Client: My target is a bacterial winged helix-turn-helix domain-containing protein, possibly just one domain of it: MDKHIIGENAGKLWRLLSTDVHRKWTLQEVKDATGFNDLEAASAIGWLAREDKIQFELEHHSTKDKNVFLYLMLNVYF

The starting design is a minibinder of 77 residues: SEEEEDAKYLAKALYFVLAAEIDEEPSDEEFERIRARVRRDIAALFPGLSDAEVDRIVDSAGAEVREQYEEAAREAQ

Modelled complex:
């Protein structure tokens, strides 16, 4: 996958998350909304994380029930 | 290097994405399968990295993600 494509996909992800800056998204919701496969999603996420624009949250409800969320970091305005 | 730094962020993100697809906490066997996929993808995207560099990057990313899962599991108890 070309680095220019990664940058374009990162922009797509950024715009998606910016539609509701306080929303926590599951990875499946992101994949459904963007059409990304796993590598496309991971590369876009990695790009934004390197720029300190995005954060993961792992949330366990029990040892057999977990959620992984993705959301904008609030300090990204700088 | 900048290429190595790019690979570190991608490896961590890919590990996390693949681990998140598993409904329950990933087993050791599942994490080993995830490692193999991450290594394959990192090596393909960053052909300038040596095998030793790729292994170091992938293993570091895996350790970080596994630690996050272990910490979250302890907090859930």
């Amino acid at each position: 996958m070309d680095k220019h494509i990664i940058g374009e996909n990162a922009g797509k992800l950024w715009r998606l998350l910016s539609t509701d800056v306080h929303r926590k998204w599951t990875l499946q919701e992101v994949k459904d909304a963007t059409g990304f496969n796993d590598l496309e999603a991971a590369s876009a996420i990695g790009w934004l994380a390197r720029e300190d624009k995005i954060q993961f949250e792992l949330e366990h409800h029990s040892t057999k029930d977990k959620n992984v969320f993705l959301y904008l970091m609030l300090n990204v305005y700088f | 290097s900048e290429e190595e730094e790019d690979a570190k962020y991608l490896a961590k993100a890919l590990y996390f994405v693949l681990a998140a697809e598993i409904d329950e906490e990933p087993s050791d066997e599942e994490f080993e399968r995830i490692r193999a996929r991450v290594r394959r993808d990192i090596a393909a995207l960053f052909p300038g990295l040596s095998d030793a560099e790729v292994d170091r990057i992938v293993d570091s990313a895996g350790a970080e993600v596994r630690e996050q899962y272990e910490e979250a599991a302890r907090e859930a108890q």

Where do the two meet?

Consultant: All the structures and binding outcomes here are computational estimates, with no measurement behind them. The binder's first helix lies across a helical stretch of the target from D38 to R50, and reaches the target's strand residues F56 and V68. The loop after that helix runs beside target K64 and K66. The binder's second helix touches target M1 and L39, and its third rests on target L58 and H60.

Client: What does the mutation E24G do in the binder's loop?

Consultant: The variant is predicted to bind more weakly than the start. E24 lies against target K64, whereas glycine makes backbone hydrogen bonds with target K64 and K66. Those bonds apparently don't make up for losing the side chain, perhaps because glycine also makes the loop more flexible.

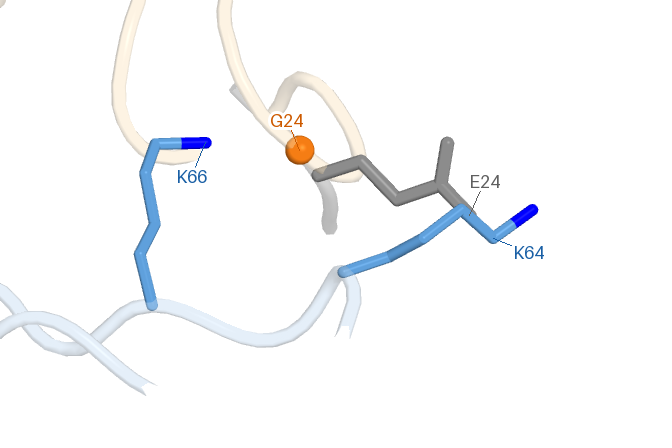
E24G beside target K64 and K66, with the old side chain in gray, the new residue in orange and target residues in blue. These views use one predicted model apiece and draw its polar contacts as dashes; some don't hold up in repeat predictions, and the text doesn't count them.

Client: What about A13L, in the first helix?

Consultant: Predicted affinity falls sharply. A13 sits against target A42 and I45, and with leucine there the binder has no reliable placement on the target. The likely reason is space: where two helices approach closely, a methyl group fits and a longer, branched side chain may force them apart.

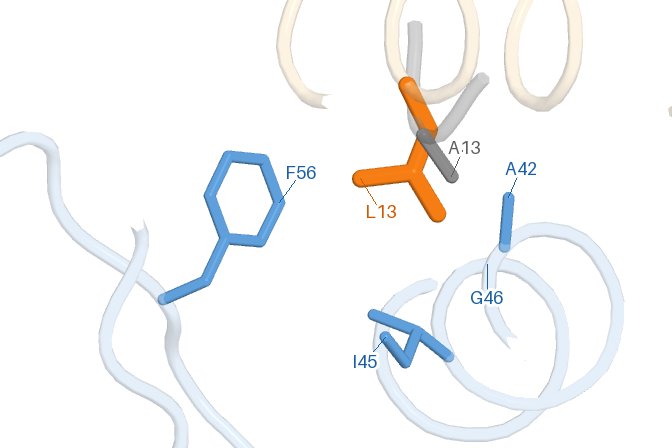
A13L with target A42, I45, G46 and F56.

Client: And A52G, in the third helix?

Consultant: The predicted effect is neutral. Neither alanine nor glycine keeps up any contact with the target here. The starting design remains the running best.

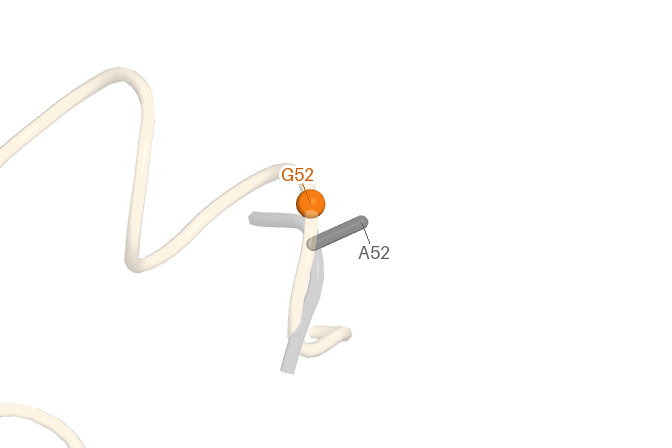
A52G, with no target residue near enough to draw.

Client: How does L18F fare?

Consultant: It is expected to be a weaker binder. L18, in the first helix, rests against target D38, which phenylalanine only grazes. The salt bridge between binder E21 and target K31 also disappears, suggesting that the rigid ring fits less well and disturbs the next turn of the helix.

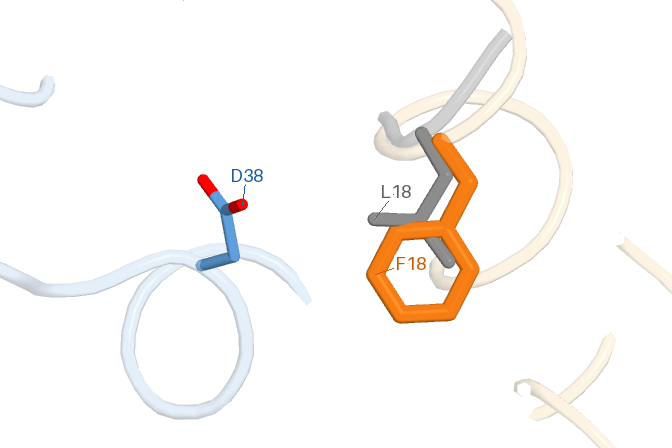
L18F next to target D38.

Client: What happens with Y9S?

Consultant: This mutation is predicted to destabilize the complex severely. Y9 extends from the first helix over target G46, A49 and R50, and the serine variant cannot be positioned with confidence. Glycine and alanine leave a shallow patch on a helix, which an aromatic ring can cover and serine is probably too short to reach.

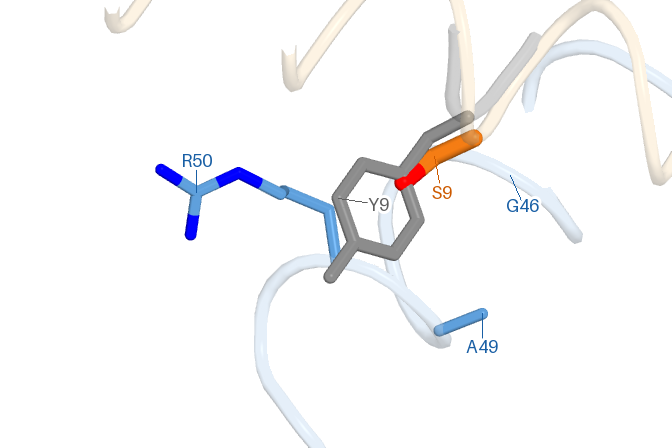
Y9S with target G46, A49 and R50.

Client: And V17A, further along that helix?

Consultant: The predicted effect is strongly negative. V17 nestles among target L27, D38 and A42, while alanine yields no dependable model of the complex. Removing two methyl groups plausibly leaves a gap in the middle of the interface.

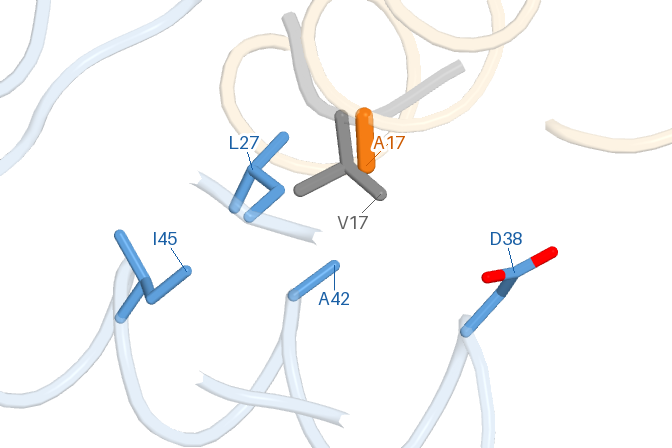
V17A among target L27, D38, A42 and I45.

Client: What does E21D do?

Consultant: Predicted affinity is about the same, so E21 stays. At the end of the first helix, either acid forms a salt bridge with target K31 while lying near the like charge of target D38. Shortening the side chain seems to leave that balance intact.

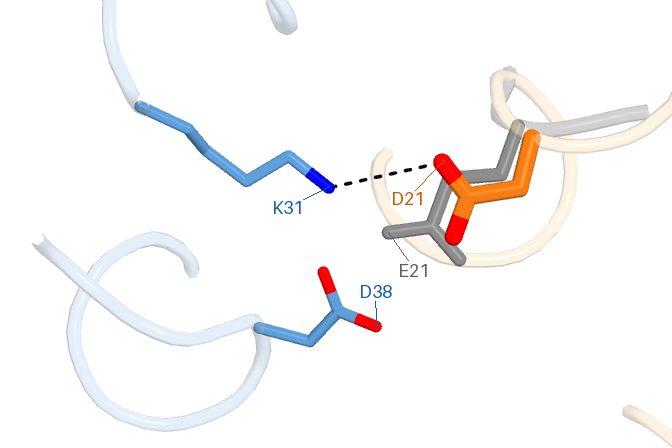
E21D with target K31 and D38.

Client: How about I22A, in the loop?

Consultant: That variant is predicted to bind more weakly. The backbone of I22 hydrogen-bonds to target K66, and A22 has no lasting contact with the target. Alanine has the same backbone atoms, so I infer that the isoleucine side chain helps hold the loop where the bond can form.

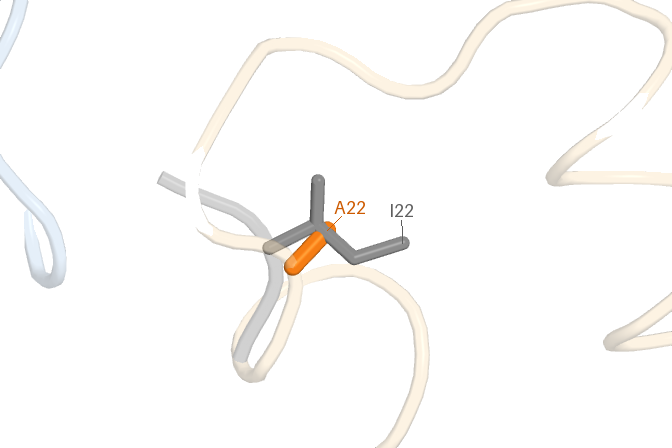
I22A, with no target residue within drawing range.

Client: What comes of A20D?

Consultant: Predicted affinity rises greatly, and this variant becomes the running best. A20, near the end of the first helix, touches only target V68. Aspartate keeps that contact, reaches target L27, hydrogen-bonds to the backbone of target V68 and uses its own backbone to bond with target K66. Elsewhere, binder E25 gains a backbone-to-backbone hydrogen bond with target T63 and binder A76 meets target H61, while binder V17 loses touch with target L27.

A carboxylate is a good partner for an exposed backbone NH on a strand. Here it may fasten the end of the binder's helix to the target and help settle the following loop.

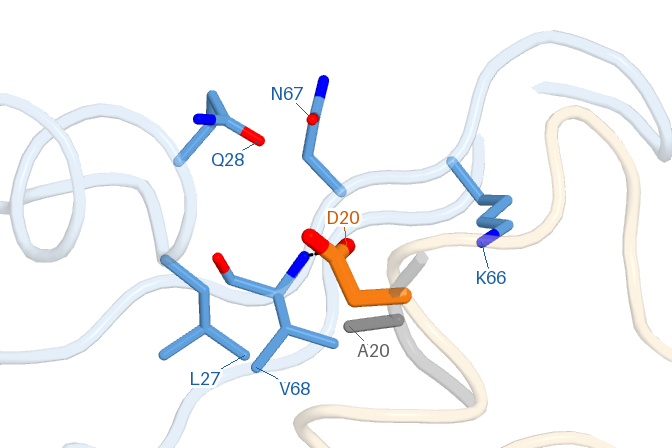
A20D with target L27, Q28, K66, N67 and V68.

Client: With A20D carried forward, what does E2R do?

Consultant: Predicted binding is essentially unchanged, and the mutation isn't kept. E2, at the start of the first helix, only brushes target R50. Arginine puts a like charge near that residue, but a side chain at the tip of a helix may be mobile enough to soften the repulsion.

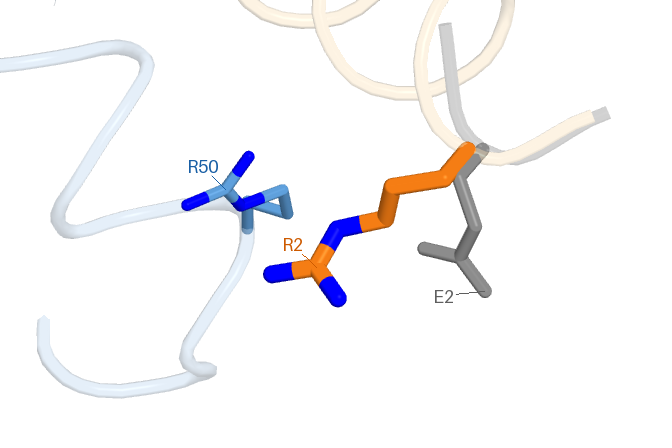
E2R near target R50.

Client: And Q68V, in the binder's third helix?

Consultant: It is expected to be a stronger binder, so the running best now carries both A20D and Q68V. Glutamine makes only glancing contact with target L58, whereas valine sits against it. A compact nonpolar side chain probably suits that leucine better than a flexible, polar one.

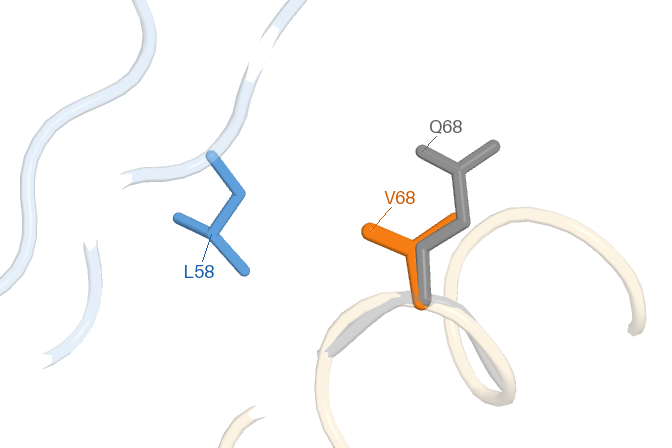
Binder Q68V beside target L58.

Client: What does E24G do on this background?

Consultant: Predicted affinity falls relative to the running best. Here E24 both leans on target K64 and forms a salt bridge with it, while glycine merely skims target T63 and K66. Neighboring binder E25 also loses its backbone hydrogen bond and packing with target T63. Binder D6 gains a salt bridge with target K3, and binder Y69 a contact with target K66, but these apparently don't compensate. On both backgrounds, the predictions prefer glutamate to glycine.

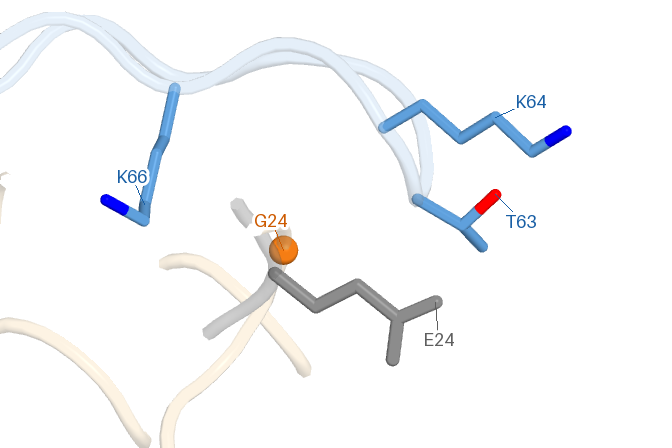
E24G with target T63, K64 and K66.

Client: How does Y69F compare?

Consultant: The predicted effect is negative. Y69, in the third helix, lies on target L58. Phenylalanine keeps that contact and adds target K66. Binder L14 also picks up target L39 and binder A76 picks up target H60, while binder E25 stops resting against target T63. The contacts don't readily explain the decline, and they show no bond from the tyrosine hydroxyl to the target.

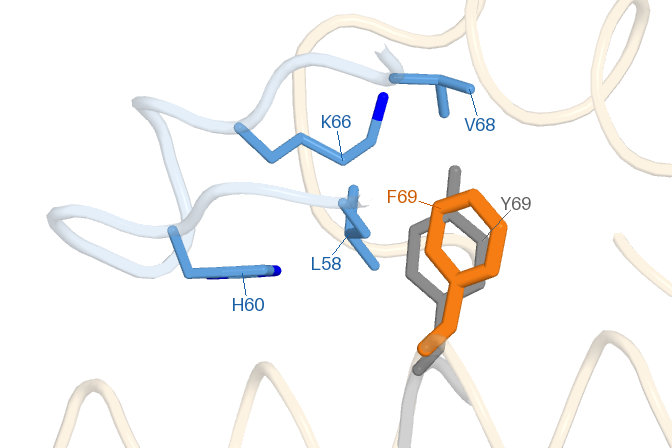
Y69F with target L58, H60, K66 and V68.

Client: What about E32A, in the second helix?

Consultant: It is predicted to bind about as tightly as the running best, which stays as it is. Neither residue engages the target consistently, so removing this charge takes no steady interaction away from the interface.

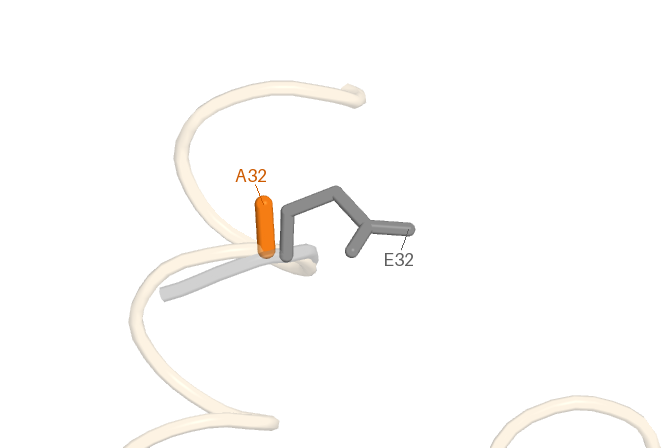
E32A, with no target residue close enough to show.

Client: And E2R, now that Q68V is present?

Consultant: Predicted affinity again hardly moves. In this running best, E2 forms a salt bridge with target R50, and arginine replaces it with a close pair of positive charges. That looks costly on paper, but an exposed salt bridge often contributes little, since water competes for both partners. That may be the case here. E2 stays.

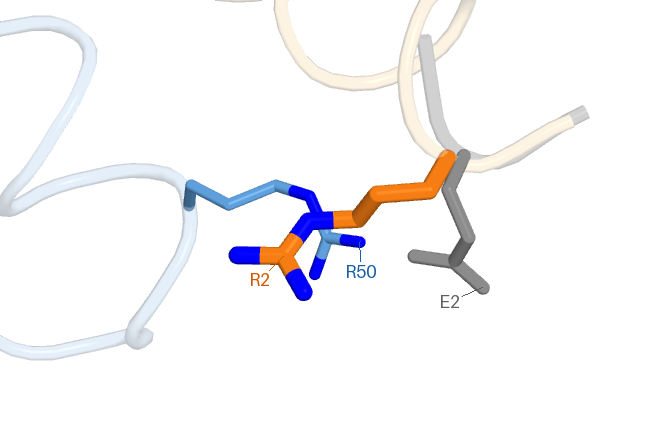
E2R shown with target R50.

Client: What does A19E do?

Consultant: The variant is expected to be a far weaker binder. A19, late in the first helix, makes a backbone hydrogen bond to target K66, and with glutamate no trustworthy bound arrangement emerges. A backbone contact alone doesn't explain such sensitivity to the side chain. The added bulk or charge might disturb the binder's own fold around the helix end.

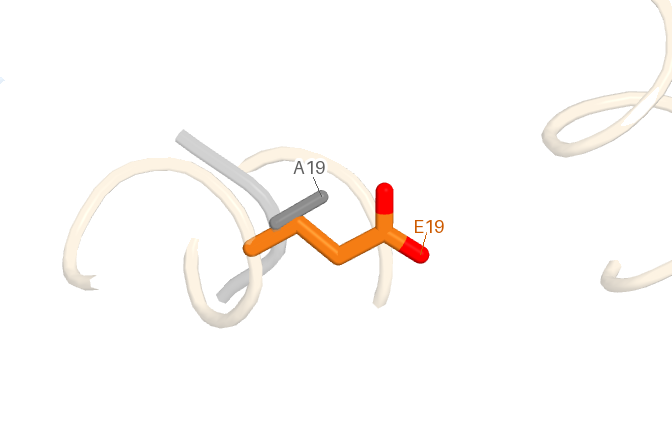
A19E, with no target residue near enough to appear.

Client: How about E67R, in the third helix?

Consultant: It is predicted to leave the stability of the complex much the same, and isn't carried forward. Although it adjoins binder V68, neither glutamate nor arginine makes persistent contact with the target, which probably explains why reversing the charge is tolerated.

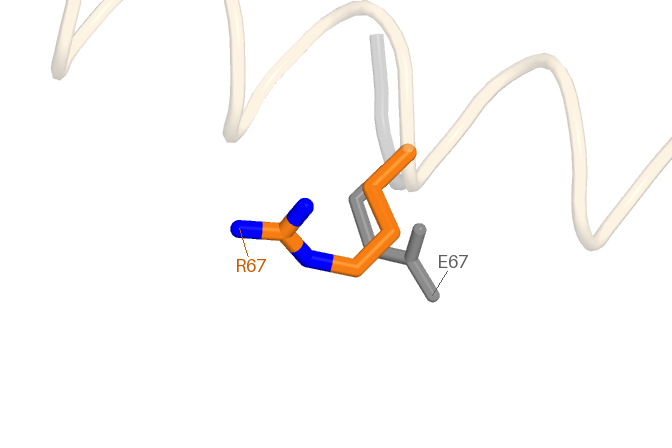
E67R, with no target residue in drawing distance.

Client: What happens with V17D?

Consultant: It is predicted to bind far more weakly. In the running best, V17 sits against target D38 and A42, and the aspartate variant has no convincing placement. It would probably bury a negative charge right beside target D38. Since alanine also fares badly here, the loss of valine's nonpolar bulk may be the shared cause, with repulsion an extra burden for aspartate.

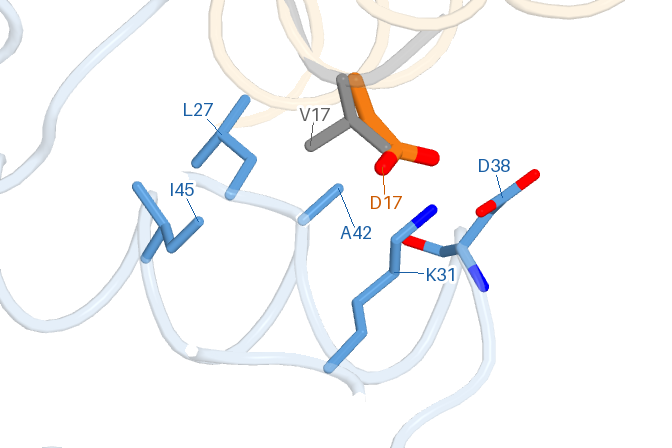
V17D laid onto the earlier design's pose, with target L27, K31, D38, A42 and I45.

Client: Which design comes out best overall?

Consultant: The one carrying A20D and Q68V, which is predicted to bind much more tightly than the start and has a confidently modelled interface: SEEEEDAKYLAKALYFVLADEIDEEPSDEEFERIRARVRRDIAALFPGLSDAEVDRIVDSAGAEVREVYEEAAREAQ

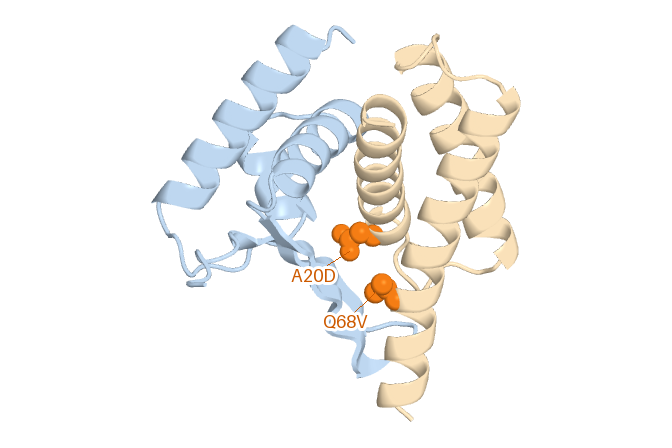
The whole final complex, with the target in pale blue, the binder in pale orange and the side chains changed by A20D and Q68V as orange spheres.

Client: So what does this target want from a binder?

Consultant: The predictions favor a closely fitted first helix. That means a large ring like binder Y9 over target G46, A49 and R50, a small residue like binder A13 against target A42 and I45, and a branched nonpolar one like binder V17 beside target D38 and A42. At binder position 18, leucine is preferred to phenylalanine, and at 19, alanine to glutamate.

At the helix end, they favor aspartate at binder position 20, bonding to the backbone of target V68, and accept either acid at 21 opposite target K31. In the loop, they favor keeping binder I22 and E24 alongside target K66 and K64. On the third helix, binder V68 and Y69 are the preferred partners for target L58.

The changes to avoid in the binder, going by the predictions, are shrinking positions 9, 17 or 22, enlarging 13, placing an acid at 17 or 19, using glycine at 24 and removing the hydroxyl at 69. The mutations tried at binder positions 2, 32, 52 and 67 make little difference to predicted affinity.